Reading an antibody's interface with a TfoX/Sxy family protein

The target is a TfoX/Sxy family protein from Gammaproteobacteria, possibly a single domain of it: MKLRDMKGLGPKTEQQLMAIGIQSPEDLKRIGAVPVFLQLQRTRGTAVSLNFLYALVGAIENKSWQEIAKTEKSRLIQELEGYKEFANHNQDGDSHFTW

The starting binder is an antibody Fv: VH: QVQLVQSGAEVKKPGSSVKVSCKASGGTSNFYLIIWVRQAPGQGLEWMGRILVFYDTTNYAQKFQGRVTITADKSTTTAYMELSSLRSEDTAVYYCARAEPLSPTEIRLDWGQGTLVTVSS VL: DIQMTQSPSTLSASVGDRVTITCRASQSVSSYLAWYQQKPGKAPKLLIYKASTLYSGVPSRFSGSGSGTEFTLTISSLQPDDFATYYCQQTYRSPPTFGQGTKLEIK

Folding the sequences together gives this model.
């Protein structure tokens, strides 16, 4: 099974995921949608919409991105902010809560 | 629950290098730090450096800058710490630890079992 | 680098005692201070972080307090399992430095 065969994903998305080292559906599931979305957003800047995050979650859960946006948005936004703040605290060593 | 398994003990000569591995299992994300801390016999804990695995961002204590290299292989979930130009003072147990965010201000912290590196002539 | 100094270096106590260990930072670390327990031959275990937040699975007899430059770890009623070496660590600024340790011994 290829990334492009997952629900809501296609060849263009597969190419984008492979460019950042996500080679298979197993990789996407192991790493998780939020970290993968952050890597895409970092690489491509603000051109990557939240709908794409919902699509990645939907691909993992075999649900439409619209269903994910309706039922999981708040949780995903909180998770996204948690990862961003953790990275911010630990990239350059001049922030607080650093390990 | 994440488990960290480190490579086995090593005996090294002064002037050589050592590379210690730290393999994680049970994790679901690559968004974490791997931290390296050492402890000389009978001494306290000393922070050496870390890697934020997802971004490949490293920070090293100034004491080790130029001698330590921390890397990670995401495909095998294994981190490495290489220390070069070894001296007898580098004899220590080397620990890896994994810090994973649960929120902006909460973490989960798991430790490896430690790797004894002995530097003797 | 921020220097962390623990006192006392060694503490002798009996089961049931209330024990206090202190940690002083060379400059303010706000509330970003962690406490660890370590037994011989074992990795450290996180007890407390953010000065007073009890880590998951740590017994409630452990508590932490302080801010700025002065911090304390308190064990309210010492148990046999608590004889170990304790370290503080500032988590305020890189490098996140450790104190030199406090060995808690049976009296």
């Amino acid at each position: 099974m290829k990334l492009r065969d997952m629900k809501g994903l296609g060849p263009k998305t597969e190419q984008q995921l492979m460019a950042i080292g996500i080679q298979s559906p197993e990789d996407l599931k192991r790493i998780g949608a939020v970290p993968v979305f952050l890597q895409l957003q970092r690489t491509r800047g603000t051109a990557v919409s939240l709908n794409f995050l919902y699509a990645l979650v939907g691909a993992i859960e075999n649900k439409s991105w619209q269903e994910i946006a309706k039922t999981e948005k708040s949780r995903l936004i909180q998770e996204l902010e948690g990862y961003k703040e953790f990275a911010n605290h630990n990239q350059d060593g001049d922030s607080h809560f650093t390990w | 629950q994440v488990q960290l398994v480190q490579s086995g003990a090593e005996v090294k000569k002064p002037g050589s290098s050592v590379k210690v591995s730290c393999k994680a299992s049970g994790g679901t994300s690559n968004f974490y730090l791997i931290i390296w801390v050492r402890q000389a016999p009978g001494q306290g804990l000393e922070w050496m450096g870390r890697i934020l695995v997802f971004y490949d961002t490293t920070n090293y204590a100034q004491k080790f800058q130029g001698r330590v290299t921390i890397t990670a292989d995401k495909s095998t979930t294994t981190a490495y710490m290489e220390l070069s130009s070894l001296r007898s003072e580098d004899t220590a147990v080397y620990y890896c630890a994994r810090a994973e965010p649960l929120s902006p201000t909460e973490i989960r912290l798991d430790w490896g079992q430690g790797t004894l590196v002995t530097v003797s002539s | 680098d921020i220097q962390m100094t623990q006192s006392p270096s060694t503490l002798s106590a009996s089961v049931g005692d209330r024990v206090t260990i202190t940690c002083r930072a060379s400059q303010s670390v706000s509330s970003y201070l962690a406490w660890y327990q370590q037994k011989p031959g074992k990795a450290p275990k996180l007890l407390i972080y953010k000065a007073s937040t009890l880590y998951s699975g740590v017994p409630s007899r452990f508590s932490g307090s302080g801010s700025g430059t002065e911090f304390t770890l308190t064990i309210s009623s010492l148990q046999p399992d608590d004889f170990a070496t304790y370290y503080c660590q500032q988590t305020y600024r890189s490098p996140p430095t450790f104190g030199q340790g406090t060995k808690l011994e049976i009296k």

The site has a helical part, including target P35, Q39, Y83, F86 and A87, and a tail ending in H96, F97, T98 and W99. Heavy-chain loops cover the helices, while both antibody chains surround the tail. Numbering is sequential along each chain.

All structures and binding effects here are computed, and none is measured. Each mutant is built on, and compared with, the best design so far, called the template.

How does heavy-chain N30S/L33A/L52N with light-chain T91V stack up against the template? Its predicted binding falls behind. Heavy-chain L33 and L52 both lie against target F86, and light-chain T91 meets the tail. The mutant cannot be placed reliably. Trading leucines for smaller or polar residues may uncover F86, but no single change can be blamed.

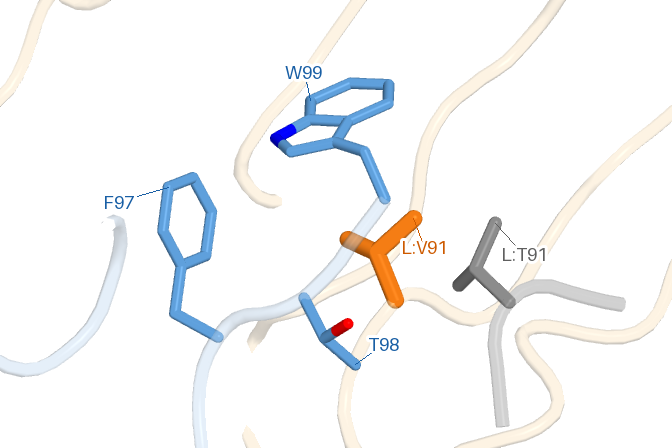
Light-chain T91V by target F97, T98 and W99, with the old side chain gray, the new one orange and target residues blue. In every panel, a dashed line is a polar contact in that particular model; a bond that most other predictions lack is treated as absent in the text.

Is heavy-chain Y32G/F54A/Y55S/P101A a gain or a loss? Seemingly a loss, by prediction. In CDR-H2, F54 covers target P35 and Q39, and Y55 covers R42 and A87. Heavy-chain P101 touches target Y83 and F86. The mutant's position is uncertain, plausibly because so much packing surface disappears together.

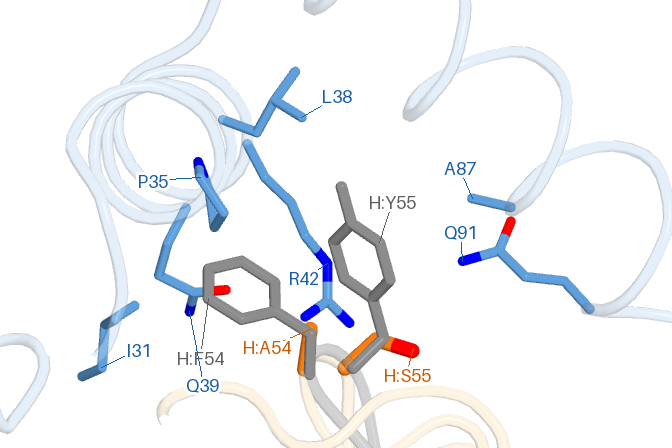
Heavy-chain F54A/Y55S laid onto the earlier pose, near target P35, Q39, R42 and A87.

Does the antibody bind better with heavy-chain S29R? No, predicted binding is about the same. This CDR-H1 serine only grazes the target. Arginine forms a salt bridge with target E79 but also approaches the positive R75, so attraction and repulsion may cancel.

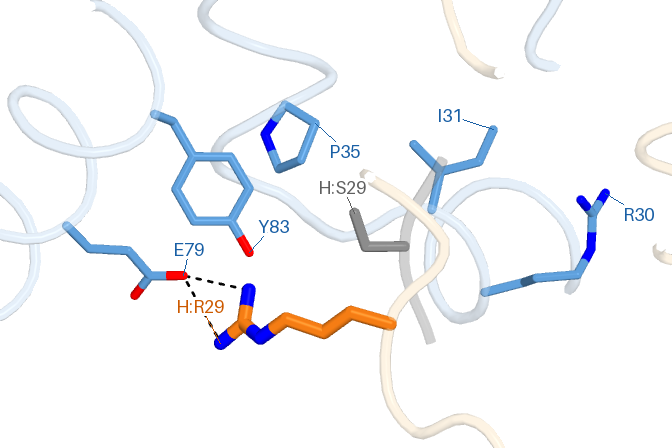
Heavy-chain S29R near target R30, I31 and E79.

Should heavy-chain F31W with light-chain A34W/K50Y/S94K strengthen or weaken binding? It is predicted to weaken it. Heavy-chain F31 already fits among target P35, Y83, F86 and A87, and light-chain A34 lies against target W99. Every replacement is larger, so crowding is possible, though no dependable structure emerges to show it.

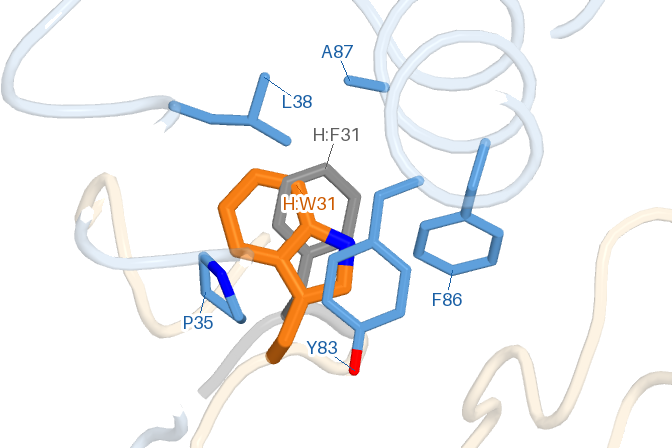
Heavy-chain F31W among target P35, Y83, F86 and A87.

Where does heavy-chain P101A/T105E with light-chain K50Q/T91N stand? Behind the template in computed binding. Heavy-chain P101 rests on the helical aromatics, light-chain K50 on target F97, and light-chain T91 on target W99. Smaller or more polar neighbours may suit these rings poorly, but the new contacts are unresolved.

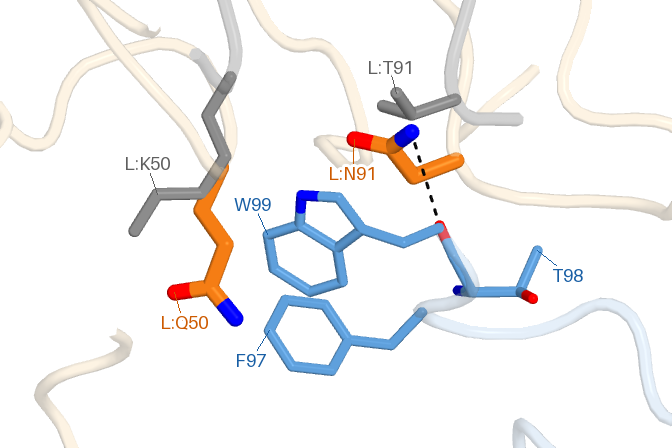
Light-chain K50Q/T91N by target F97, T98 and W99.

Would you call heavy-chain T28P/Y55I/A99L with light-chain Y32W a gain or a loss? The prediction suggests a loss. The changes remove the heavy-chain ring against target R42 and A87 and enlarge the light-chain ring against target H96 and F97. With no trustworthy arrangement for the mutant, the cause stays open.

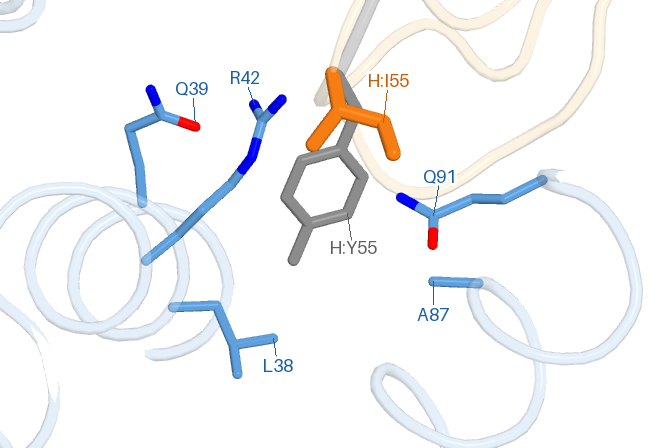
Heavy-chain Y55I laid onto the earlier pose, near target Q39, R42 and A87.

Is binding better with heavy-chain S103A? No, it is modelled as about equal. Serine and alanine at this CDR-H3 position both merely brush target G82, so the hydroxyl seems to contribute little.

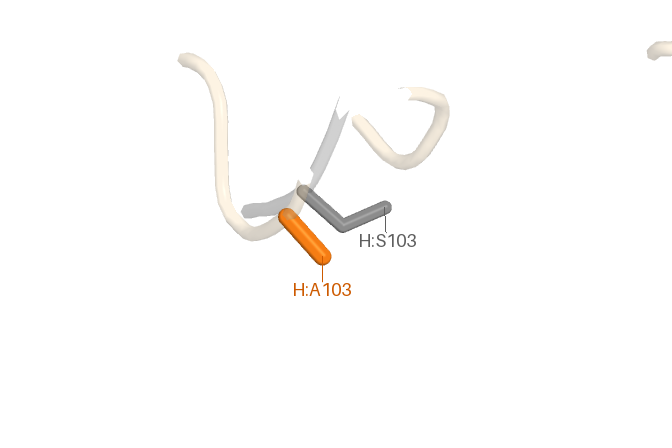
Heavy-chain S103A, with no target residue close enough to draw.

Will heavy-chain S29G strengthen or weaken binding? It is predicted to strengthen it. Where serine skimmed target R30, I31 and P35, glycine makes a backbone-to-backbone hydrogen bond with R30. Its flexibility may let the loop settle closer. This mutant becomes the template.

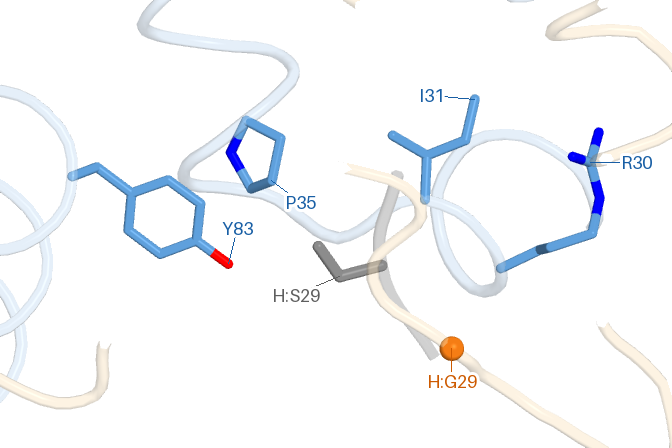
Heavy-chain S29G near target R30, I31 and P35.

How does heavy-chain L33I/L52Y/T105Q with light-chain Y92W compare? Predicted binding is far behind. Heavy-chain L33 touches target F86 and N90, heavy-chain L52 touches target A87 and Q91, and light-chain Y92 meets target H96. Altered branching and added bulk could disturb these fits, but the modelled complex is too uncertain to say.

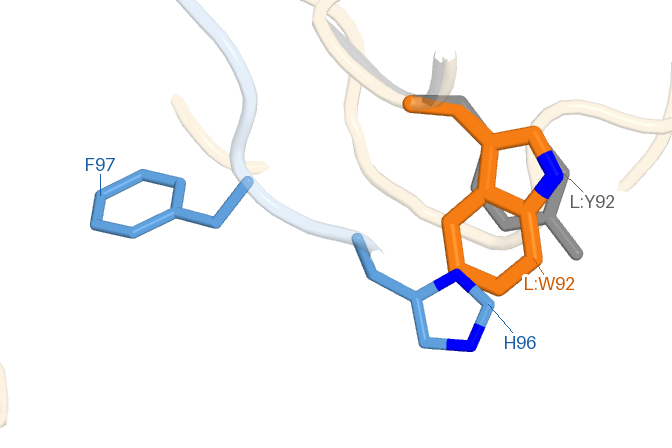
Light-chain Y92W laid onto the earlier pose, by target H96 and F97.

Is heavy-chain L33H/F54Y/P101L/T105N a gain or a loss? Seemingly a gain, as computed. H33 keeps leucine's contact with target F86 and adds a hydrogen bond to its backbone. Y54 retains the packing on target P35 and Q39, reaches I31 and hydrogen-bonds to Q39. Heavy-chain L101 covers target Y83 and F86 as proline did, while heavy-chain N105 stays peripheral.

Some contacts with target N90 and Q91 vanish. Rings that both pack and hydrogen-bond may outweigh that, although no change is tested alone. All four enter the template.

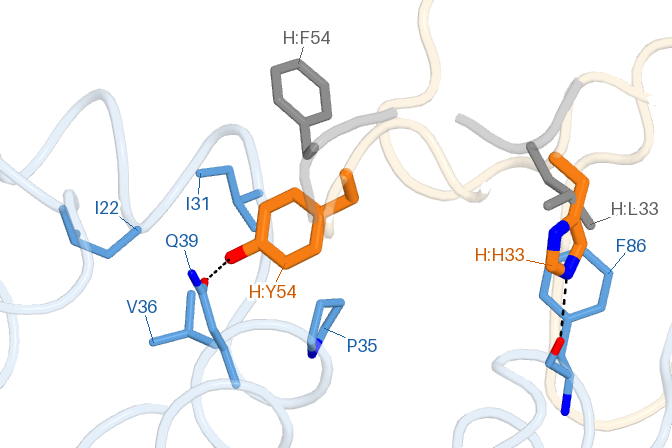
Heavy-chain L33H/F54Y near target I31, P35, Q39 and F86, with the old binder laid onto the new pose.

Does binding improve with heavy-chain L52G/E100D/I107M and light-chain Y32V? No, it is predicted to be far worse. Heavy-chain L52 covers target A87, and heavy-chain I107 lies against target F97 and W99. Light-chain Y32 hydrogen-bonds to target E85, which valine's side chain cannot do. Several supports may fail together, and no clear binding mode remains.

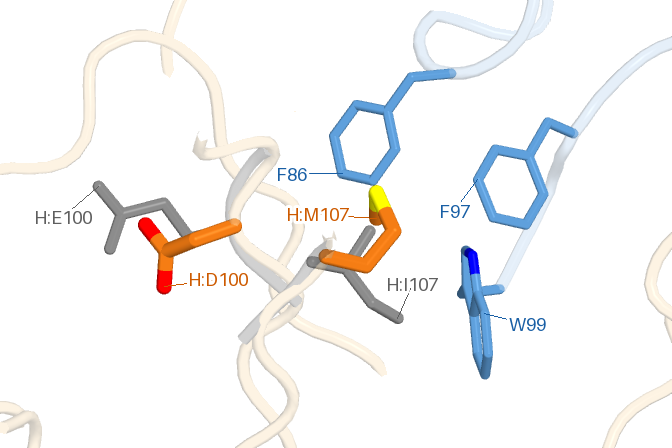
Heavy-chain E100D/I107M laid onto the earlier pose, near target F86, F97 and W99.

Does heavy-chain I107W strengthen or weaken binding? It is predicted to weaken it greatly. This CDR-H3 isoleucine nestles against target F97 and W99, and tryptophan leaves the complex without a convincing fit. Since the methionine mutant also fared badly, albeit with other changes, isoleucine's compact, branched shape may matter here.

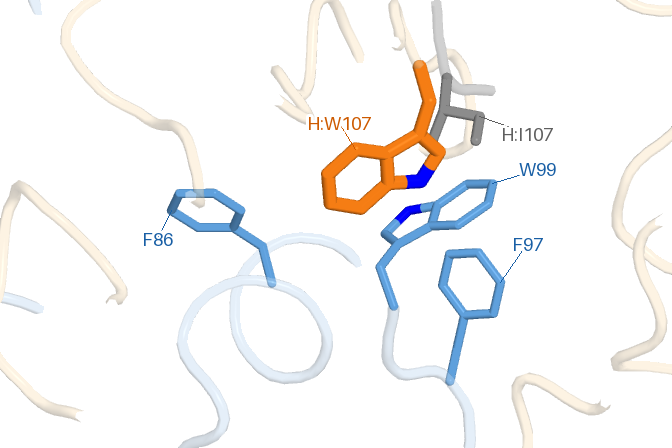
Heavy-chain I107W by target F86, F97 and W99.

How does heavy-chain A99V stack up? Roughly level in predicted binding. Alanine at the base of CDR-H3 touches target W99. Valine also reaches target F86, and heavy-chain L109 joins in against W99. The extra packing brings no clear benefit, so the template stays.

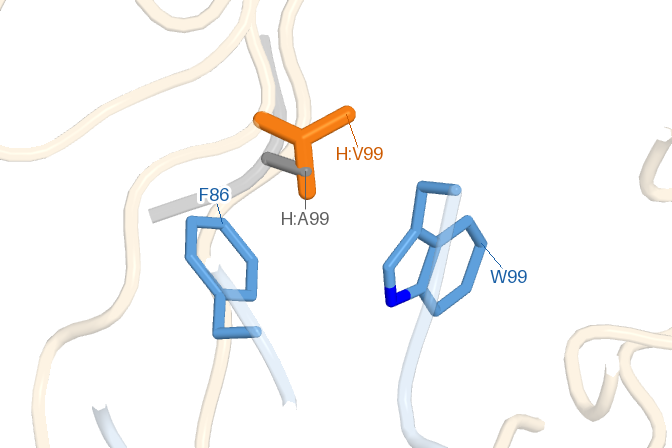
Heavy-chain A99V by target F86 and W99.

Would you count heavy-chain L52F a gain or a loss? A predicted gain. Leucine touches target A87, whereas phenylalanine spans F86 and A87, plausibly filling this hydrophobic patch better. Nearby, heavy-chain Y54 bonds to the backbone of target P35 and heavy-chain Y55 engages target H89, though heavy-chain N30 loses its hydrogen bond to target R30. F52 is carried forward.

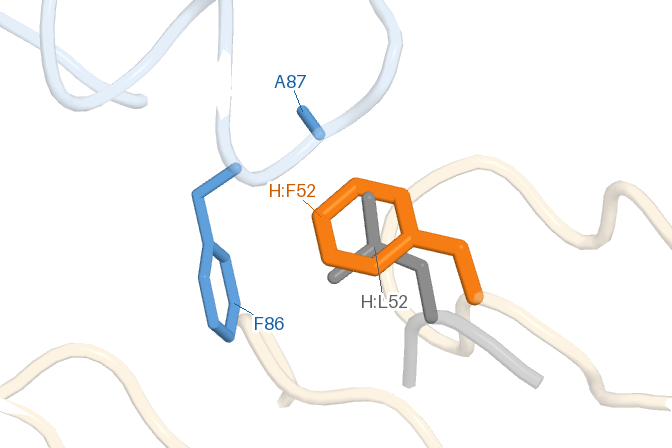
Heavy-chain L52F by target F86 and A87.

Does the antibody bind better with heavy-chain Y55W? No, about the same by computation. Both rings lie on target R42 and A87. Tryptophan gives up tyrosine's packing and hydrogen bond with H89 for packing on L38 and a bond to Q39, apparently an even trade. Tyrosine stays.

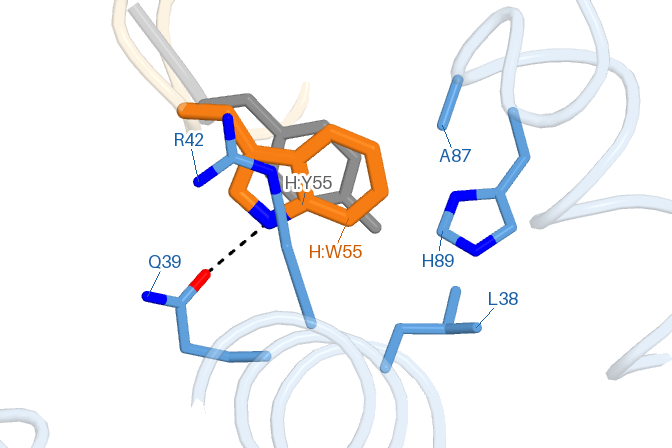
Heavy-chain Y55W near target L38, Q39, R42, A87 and H89.

Should heavy-chain G29S/A99V with light-chain Q89M/T91I strengthen or weaken binding? It is predicted to strengthen it. In CDR-L3, M89 presses on target W99, which glutamine hardly reached, and I91 trades threonine's contacts with target T98 for W99. Heavy-chain N59 and light-chain S94 also pick up target F97.

Heavy-chain position 29 now has no lasting contact as glycine or serine, and A99V alone was level earlier. A more hydrophobic pocket for target W99 is therefore a likely explanation, though it is not isolated. This becomes the template.

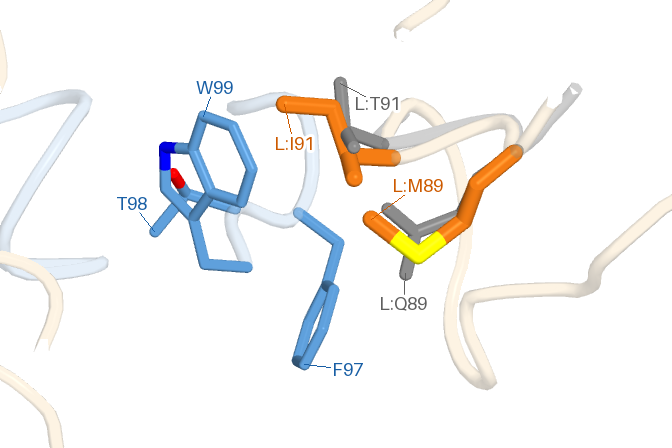
Light-chain Q89M/T91I by target F97, T98 and W99.

How does heavy-chain R50L compare with the template? Far behind in predicted binding. The CDR-H2 arginine lies against target F97, while leucine contacts H89 instead. Heavy-chain W47 loses its hydrogen bond to the backbone of target W99, and heavy-chain Y55 loses target H89. Despite some new packing elsewhere, arginine's long side chain seems needed to keep the tail seated.

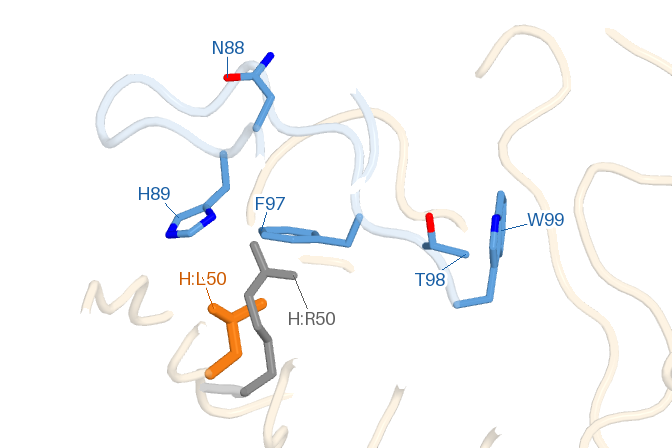
Heavy-chain R50L near target H89, F97 and W99.

The best design carries heavy-chain L33H/L52F/F54Y/A99V/P101L/T105N and light-chain Q89M/T91I. It has a confidently modelled interface and is predicted to bind far better than the start: VH: QVQLVQSGAEVKKPGSSVKVSCKASGGTSNFYHIIWVRQAPGQGLEWMGRIFVYYDTTNYAQKFQGRVTITADKSTTTAYMELSSLRSEDTAVYYCARVELLSPNEIRLDWGQGTLVTVSS VL: DIQMTQSPSTLSASVGDRVTITCRASQSVSSYLAWYQQKPGKAPKLLIYKASTLYSGVPSRFSGSGSGTEFTLTISSLQPDDFATYYCMQIYRSPPTFGQGTKLEIK

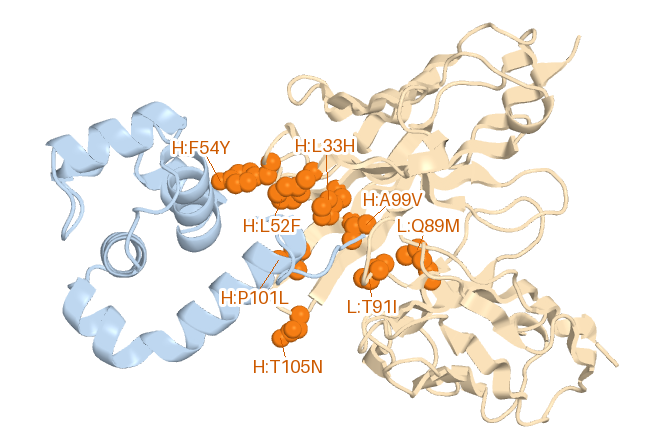
The final complex, with the target pale blue, the binder pale orange and side chains that differ from the start as orange spheres.

So what does this target want? On the helices, the predictions favor rings and hydrophobic side chains: heavy-chain F31, H33, F52 and L101 around target F86, and heavy-chain Y54 on target P35 and Q39. Histidine at 33 and tyrosine at 54 add hydrogen bonds to their packing. Heavy-chain 55 accepts tyrosine or tryptophan against target R42 and A87.

At the tail, they favor a close hydrophobic pocket for target W99, lined by heavy-chain V99, I107 and L109 and light-chain Y49, M89 and I91. Heavy-chain W47 holds the tail's backbone and, with R50, supports target F97. Light-chain Y32 and K50 supply polar partners for target E85.

The clearest things to avoid are tryptophan at heavy-chain 107 and leucine in place of heavy-chain R50. Stripping several packing side chains together also fares poorly in the predictions, and a new salt bridge at the rim may earn nothing when a like charge sits beside it.